# Nanobody substitutions against a SnoaL-like domain-containing protein

The target is a SnoaL-like domain-containing protein.

Target sequence: MTNTGAAWLERYVRAWETNDPADIAEVFSEDAVYDYRPDGSDSVTGRDAIAADWAAEGDEPGTWTFEGSVLTESPGLVVVQGITRYPGHADYDNLWVVRLDDDGRATRFTEWCTERAG

Starting nanobody, numbered sequentially along the chain: QVQLQESGGGLVQAGGSLRLSCAASGSVTAIFSAGWYRQAPGKLRELVAAIAPRRMRDYADSVKGRFTISRDNAKNTVYLQMNSLKAEDTAVYYCNADLLVDGRPLDYWGQGTQVTVSS

The two are predicted to dock like this:
């Protein structure tokens, strides 16, 4: 039937690996909102602004790994659960709530991120 | 040889602004996390602002709304924008960072930069 969440996750990871605006444009809608915190205290609005932030502050290629998958999905909604590892520094638990438009791009991405104790 | 070098400190009037920079030099592959600390005479060193992966940021209550930490990975540099400065912000400001160097993450400290706010 659909593999919309898994396809979106693959595009997100590719964009994360490249920090390339062309790859980011495959992930987020033009007016997307990226919430770094679930309470809305650190949000970026707009695909161009998201791309600019990733260019300046995004993770450097080859310095992290991600192990994650779609926990559940329904029309227009994807939940991803995973672990981001920065070898020798720290590991983080991730829960992402992603709202998708009809083209499969995120209109809103919200991250719960918690540093693992180890 | 890896070093953290702070710059941008100085003398400023209360209400003014300064921007501190902390540049990592040498064979640095990545900055995993960084922070600004300050120490006034007779006081313990305290955290002012920190930045970590996934854009996690933290600020001391005394500076929230006035100070902003940011980074520019292309320049291996971390910034502290300090606005609405007060006399109590007078201190030596130190940069601390977890840097990836030759595949090995290590903790580094800068030598400090003086910020003096005249009232």
């Amino acid at each position: 039937m659909t593999n919309t969440g898994a396809a979106w996750l693959e595009r997100y990871v590719r964009a994360w690996e490249t920090n390339d605006p062309a790859d980011i444009a495959e992930v987020f809608s033009e007016d997307a909102v990226y919430d770094y915190r679930p309470d809305g205290s650190d949000s970026v609005t707009g695909r161009d602004a998201i791309a600019a932030d990733w260019a300046a502050e995004g993770d450097e290629p080859g310095t992290w790994t991600f192990e994650g998958s779609v926990l559940t999905e329904s029309p227009g909604l994807v939940v991803v659960q995973g672990i981001t590892r920065y070898p020798g520094h720290a590991d983080y638990d991730n829960l992402w709530v992603v709202r998708l438009d009809d083209d499969g791009r995120a209109t809103r991405f919200t991250e719960w991120c918690t540093e693992r104790a180890g | 040889q890896v070093q953290l070098q702070e710059s941008g400190g100085g003398l400023v009037q209360a209400g003014g602004s300064l921007r501190l920079s902390c540049a990592a030099s040498g064979s640095v592959t990545a900055i995993f996390s960084a922070g600004w600390y300050r120490q006034a005479p007779g006081k313990l060193r305290e955290l002012v602002a920190a930045i970590a992966p996934r854009r996690m940021r933290d600020y001391a209550d005394s500076v929230k709304g006035r100070f902003t930490i940011s980074r520019d990975n292309a320049k291996n540099t971390v910034y502290l924008q300090m606005n609405s400065l007060k006399a109590e912000d007078t201190a030596v400001y130190y940069c601390n960072a977890d840097l990836l160097v030759d595949g090995r993450p290590l903790d580094y400290w800068g030598q400090g930069t003086q910020v003096t706010v005249s009232s």

All structures and binding effects here are computed predictions, not laboratory measurements.

## P105R

Binder P105, in CDR3, rests against G88 in a target loop. The P105R variant shows poorer predicted binding than the starting design, which remains the reference. The model cannot place this candidate reliably, so its contacts are unknown. A long, charged side chain may be hard to fit so close to the target's backbone.

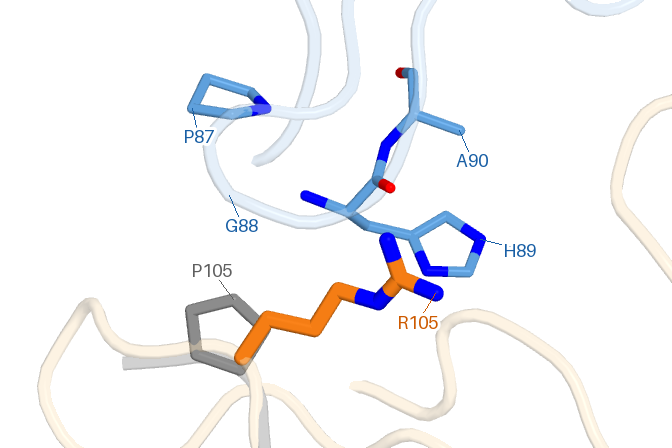
P105R laid onto the earlier design's pose near target P87, G88, H89 and A90, with the old side chain gray, the new one orange and target residues blue. The close-ups each come from a single predicted structure, whose polar contacts are dashed; only those that persist from model to model count as bonds in the text.

## R55N+R57G

In CDR2, R55 forms salt bridges with target D42 and D53, contacts Y36 and D42, and makes a backbone hydrogen bond with R37. Binder R57 pairs with target E57. With R55N+R57G, predicted binding drops sharply, and the reference stands. No dependable pose emerges. Removing positive charge from opposite an acidic patch is a likely cause, though the two effects cannot be separated.

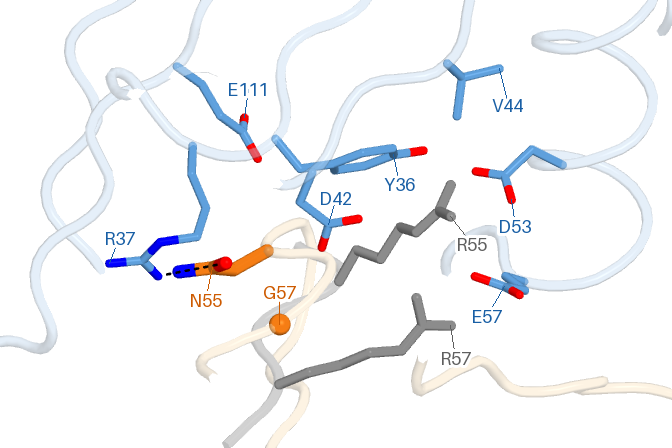
R55N+R57G with target Y36, R37, D42, D53 and E57.

## R54I

R54 of CDR2 hydrogen-bonds to target Y12 and Y34, lies against W16 and C113, and forms a salt bridge with E111. The binder bearing R54I is predicted to perform about like the reference and is not kept.

I54 meets target W16 and W96 and makes backbone hydrogen bonds with D59 and Y86. Binder R55 trades its salt bridges for a hydrogen bond to target Y34 and contact with W54 and E57. Hydrophobic contact in this aromatic pocket seems to offset the lost polar interactions.

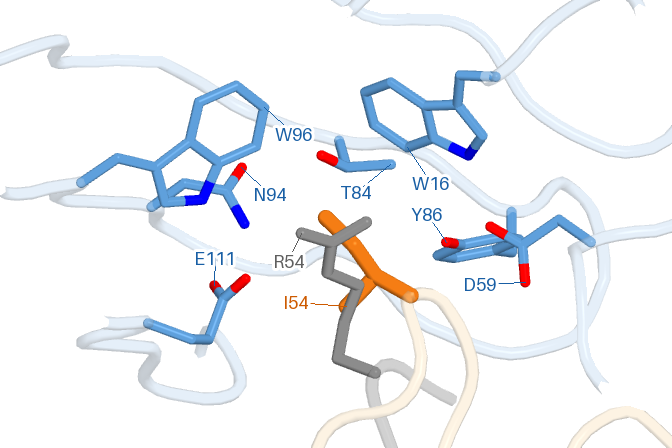
R54I with target W16, D59, Y86, W96 and E111.

## F32Y

F32, in CDR1, sits against target T63, Y86 and H89. F32Y boosts predicted binding, and this candidate becomes the reference. Tyrosine keeps those ring contacts and adds a hydrogen bond to the T63 backbone. The added hydroxyl probably anchors an already well-placed ring, outweighing binder R54's loss of its bond to target Y34 and its close packing with E111.

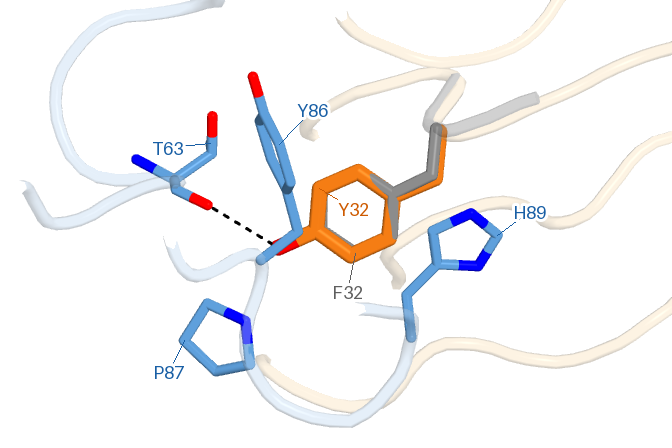
F32Y with target T63, Y86, P87 and H89.

## P105N

This candidate replaces the CDR3 proline beside target G88 with asparagine. The predicted verdict is a much impaired binder, so the proline stays. N105 touches and hydrogen-bonds to target H89. However, binder Y32 loses its bond to T63 and its contact with Y86, and binder P53 parts from H89. The new bond appears to come at the cost of a better arrangement nearby.

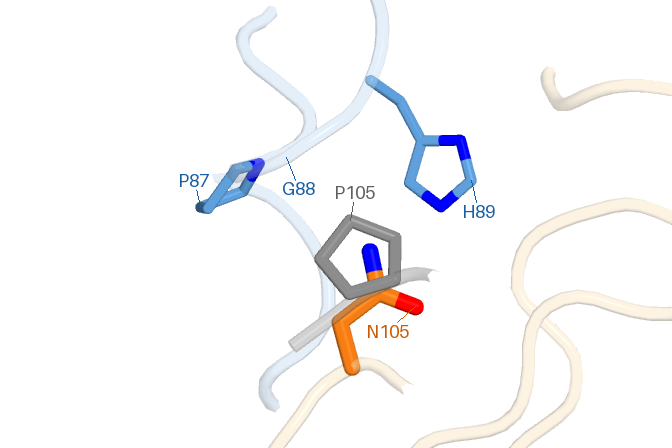
P105N with target P87, G88 and H89.

## A52M+P53F

In CDR2, A52 only grazes target Y92, while P53 nestles against Y86, H89 and Y92. The A52M+P53F variant shows far poorer predicted binding and is dropped.

M52 finds no stable partner, and F53 meets the same residues as proline did. Despite small gains elsewhere, binder R54, R55 and M56 lose contact with target C113, D42 and Y92, respectively. Added bulk or the loss of proline's rigidity may distort the loop.

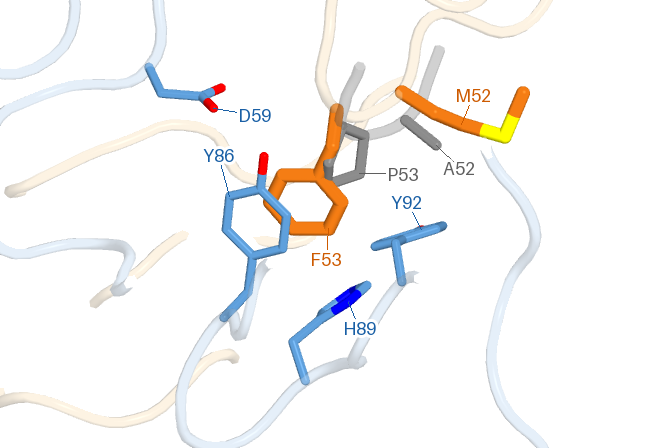
A52M+P53F with target D59, Y86, H89 and Y92.

## T29I+M56L

T29 of CDR1 brushes target E60 and T63, and M56 of CDR2 lies against Y92 and C113. Given T29I+M56L, predicted binding rises, and both substitutions enter the reference.

I29 remains peripheral, while L56 keeps methionine's partners and adds target R37. Binder R54 regains close contact with E111, and R55 packs less closely with D42. A better hydrophobic fit from leucine is plausible, but neither substitution is tested alone.

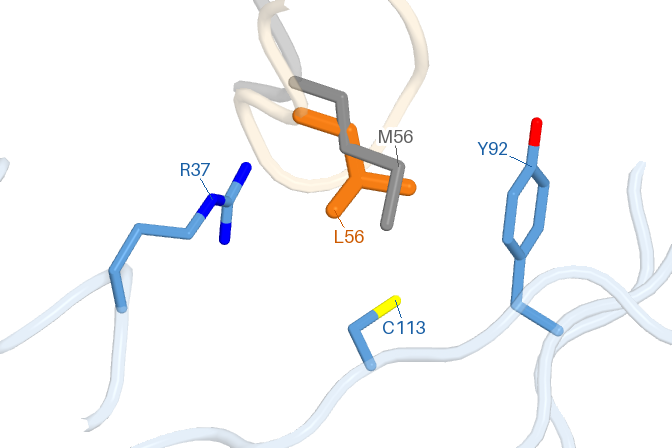
M56L with target R37, Y92 and C113.

## R54F+R55L

Binder R54 bonds with target Y12, Y34 and E111 in the pocket, while R55 now forms salt bridges with D42, D53 and E57. The binder bearing R54F+R55L is predicted to underperform the reference and is set aside.

F54 contacts target W16, T84, Y86 and Y92. L55 lies against Y36, D53 and E57 but cannot pair with their acidic groups, and binder P53 and L56 lose contact with H89 and Y92, respectively. Since position 54 tolerated isoleucine, the missing charge at 55 is the likelier problem.

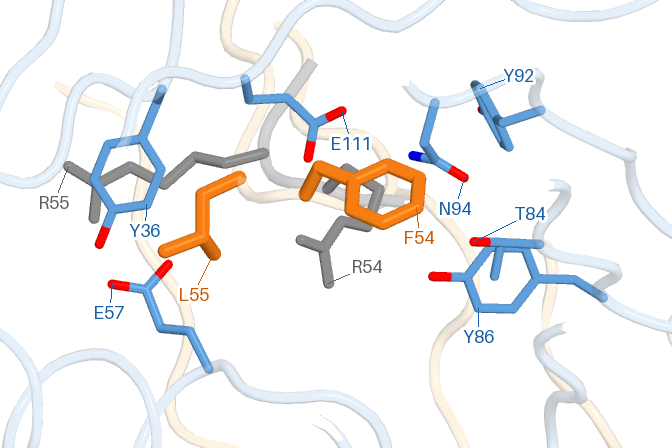
R54F+R55L with target Y36, E57, Y86, Y92 and E111.

## Y32V+D98N

Binder Y32 bonds to the target's T63 backbone and leans on Y86 and H89, and D98 of CDR3 hydrogen-bonds to H89. Together, Y32V+D98N reduce predicted binding, leaving the reference unchanged. V32 only skims target T63, P87 and H89, while N98 shifts its bond to the G88 backbone. Valine seems too short to replace the ring, and the looser hold on H89 may add to the loss.

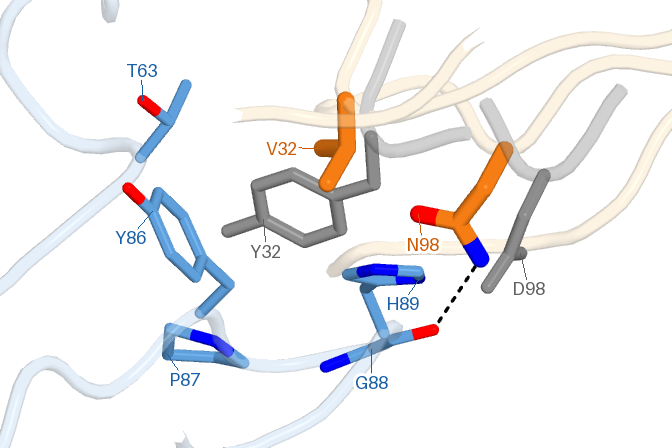
Y32V+D98N with target T63, Y86, G88 and H89.

## R55K+L100T

Binder R55 pairs with target D42, D53 and E57, and L100 of CDR3 rests on T63. For R55K+L100T, the predicted verdict is a severely impaired binder, which is not retained.

K55 keeps the Y36 contact and backbone bond with R37, but of its acidic partners only D53 remains. T100 bonds to target H89, while binder Y32 leaves T63 and bonds to Y92. Lysine may lack the reach of arginine's broad charged group, although the disturbance around T63 could matter as much.

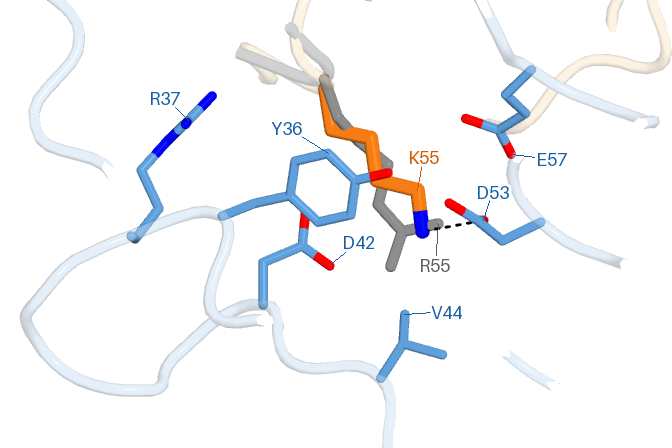
R55K with target Y36, R37, D42, D53 and E57.

## R57K+P105A

Binder R57 forms salt bridges with target D42 and E57, and P105 contacts G88. The R57K+P105A variant shows better predicted binding and becomes the reference.

K57 keeps E57, gives up D42 and adds a backbone hydrogen bond with target R37. A105 touches both G88 and H89. Binder R54 gains a salt bridge with D59, while in the framework R71 gains a backbone bond with E57 and N73 reaches E60. The whole binder may settle more snugly, though the credit cannot be divided.

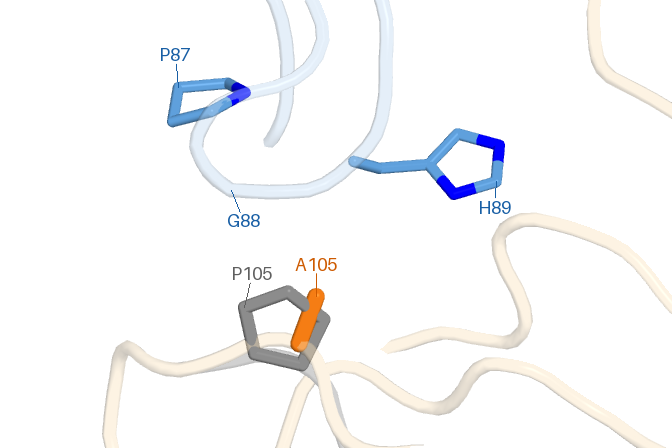
P105A with target P87, G88 and H89.

## R54F+L100N

Binder R54 now pairs with both D59 and E111 in the target's aromatic pocket, and L100 contacts T63. With R54F+L100N, predicted binding stays about level, so the reference is retained.

F54 lies against target W16, T84, Y86, Y92 and C113, while N100 scarcely reaches T63. Some framework hydrogen bonds shift, and binder P53 loses H89. Hydrophobic contact again seems able to replace arginine's polar bonds at 54, and leucine at 100 is apparently dispensable in this pairing.

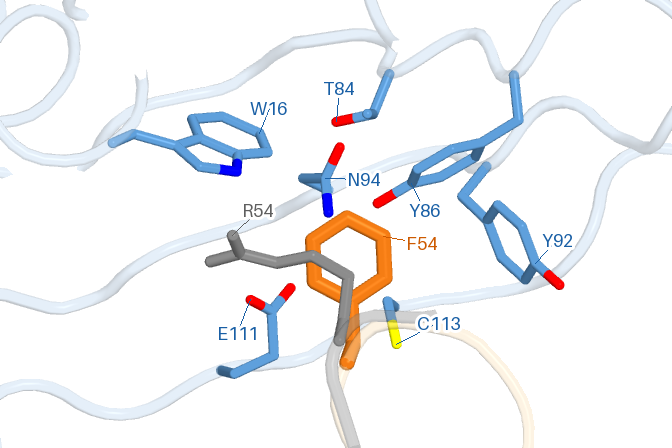
R54F with target W16, T84, Y86, Y92, E111 and C113.

## Y32F+K57R

Binder Y32 hydrogen-bonds to the target's T63 backbone, and K57 bonds with R37 and E57. The binder bearing both reversions is predicted to underperform the reference and is discarded.

F32 keeps the ring contacts without the hydrogen bond. R57 recovers target D42 but loses R37, and the recent gains at binder R54, R71 and N73 disappear. This suggests that lysine supports those contacts, while the missing hydroxyl probably costs something too.

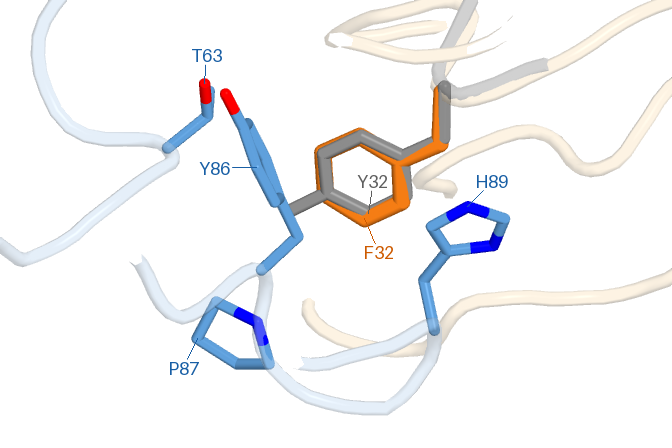
Y32F with target T63, Y86, P87 and H89.

## Y32F+L56D

This candidate alters Y32, bonded to target T63, and L56, which lies against R37, Y92 and C113. Y32F+L56D reduces predicted binding and is not carried forward. F32 again lacks the T63 hydrogen bond. D56 forms a salt bridge with target R37 but leaves Y92 and C113. The new charge pair apparently cannot repay the lost hydroxyl and hydrophobic contacts together.

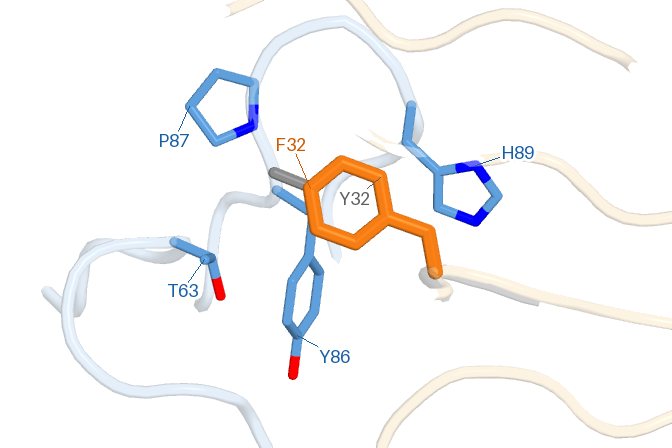
Y32F with target T63, Y86, P87 and H89.

## Y32S+S33R

In CDR1, Y32 spans target T63, Y86 and H89, whereas S33 only brushes H89. The predicted verdict on Y32S+S33R is an impaired binder, and the reference holds. S32 makes just a glancing contact with H89. R33 bonds to H89 and pairs with target E115, while binder D98 no longer packs against H89. These new polar bonds seem insufficient to replace the ring.

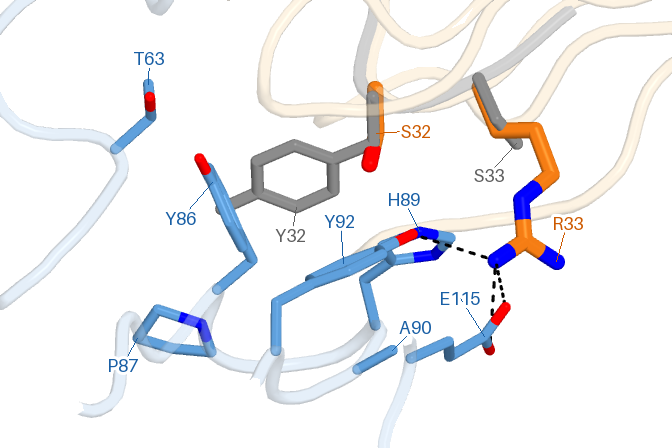
Y32S+S33R with target T63, Y86, H89 and E115.

## Y32D

Here only Y32 changes, the residue that bonds to target T63 and lies against Y86 and H89. The Y32D variant shows far poorer predicted binding and is rejected. D32 retains only H89, while binder D98 loses its bond to H89 and A105 leaves G88. A short, charged side chain probably both vacates the aromatic site and unsettles its neighbours.

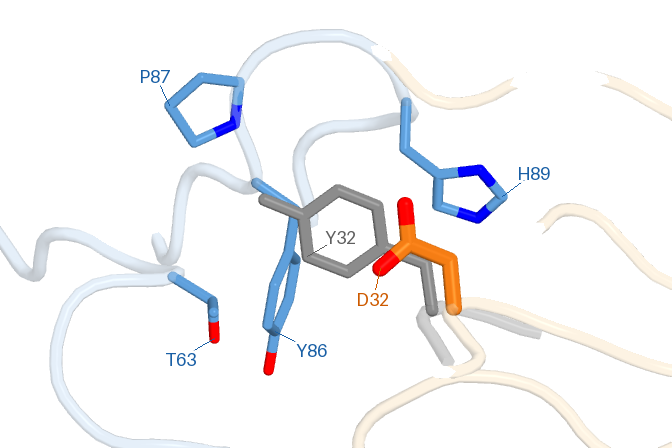
Y32D with target T63, Y86, P87 and H89.

## S33D+I51R

S33 of CDR1 and I51 of CDR2 lightly touch target H89 and E57, respectively. Given S33D+I51R, predicted binding drops, and neither is kept.

D33 hydrogen-bonds to H89, and R51 forms a salt bridge with E57. However, binder R55 loses its own bridge to E57, A30 leaves E60 and A105 leaves G88. The new residues may be competing for partners that are already well served.

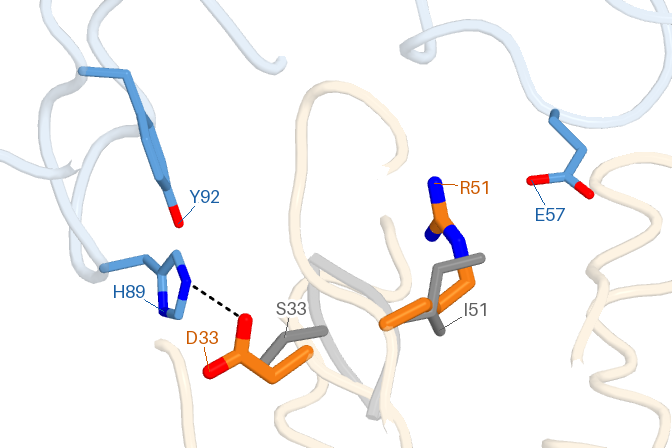
S33D+I51R with target E57, H89 and Y92.

## Y32R+L100V

Binder Y32 and L100 both engage target T63, and Y32 also contacts Y86 and H89. The binder bearing Y32R+L100V is predicted to fall far below the reference and is not adopted.

R32 keeps tyrosine's partners and adds a hydrogen bond to the target's P87 backbone, while V100 has no lasting contact. Binder N73 and D98 lose packing with E60 and H89, respectively. These contacts do not fully explain so large a drop.

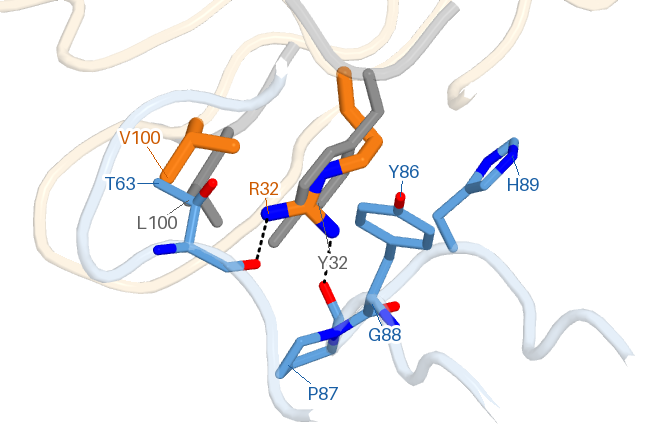
Y32R+L100V with target T63, Y86, P87 and H89.

## The resulting design

The best design carries T29I+F32Y+M56L+R57K+P105A. It has a confidently modelled interface and is predicted to bind far better than the starting nanobody.

Final sequence: QVQLQESGGGLVQAGGSLRLSCAASGSVIAIYSAGWYRQAPGKLRELVAAIAPRRLKDYADSVKGRFTISRDNAKNTVYLQMNSLKAEDTAVYYCNADLLVDGRALDYWGQGTQVTVSS

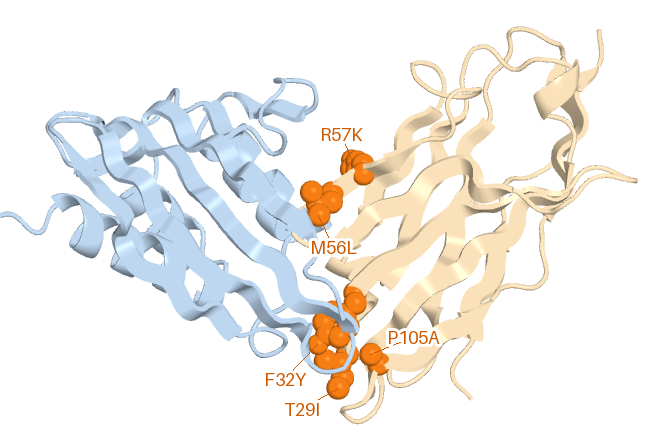
The whole final complex, with the target pale blue, the binder pale orange and side chains that differ from the start as orange spheres.

## What this target wants

Around target T63, Y86 and H89, the predictions favor tyrosine at binder position 32, supplying both a ring and a hydrogen bond to the backbone. They also favor keeping P53 and D98 against H89, with a compact, nonpolar residue at 105. Arginine or asparagine at 105 and aspartate at 32 are best avoided.

Across the target's acidic D42, D53 and E57, the predictions favor arginine at 55 and lysine at 57. Position 56 suits a hydrophobic residue such as leucine against Y92 and C113. Position 54 is more permissive, with arginine, isoleucine or phenylalanine finding partners near W16. Framework R71 and N73, never varied, hold the stretch around target A56 and E57.

Evidence from paired substitutions is less certain, but it argues against extra bulk at 52 and 53, added charges at 33 and 51, and threonine or valine at 100. Overall, the predictions favor conservative substitutions that preserve neighbouring contacts over new polar bonds that displace them.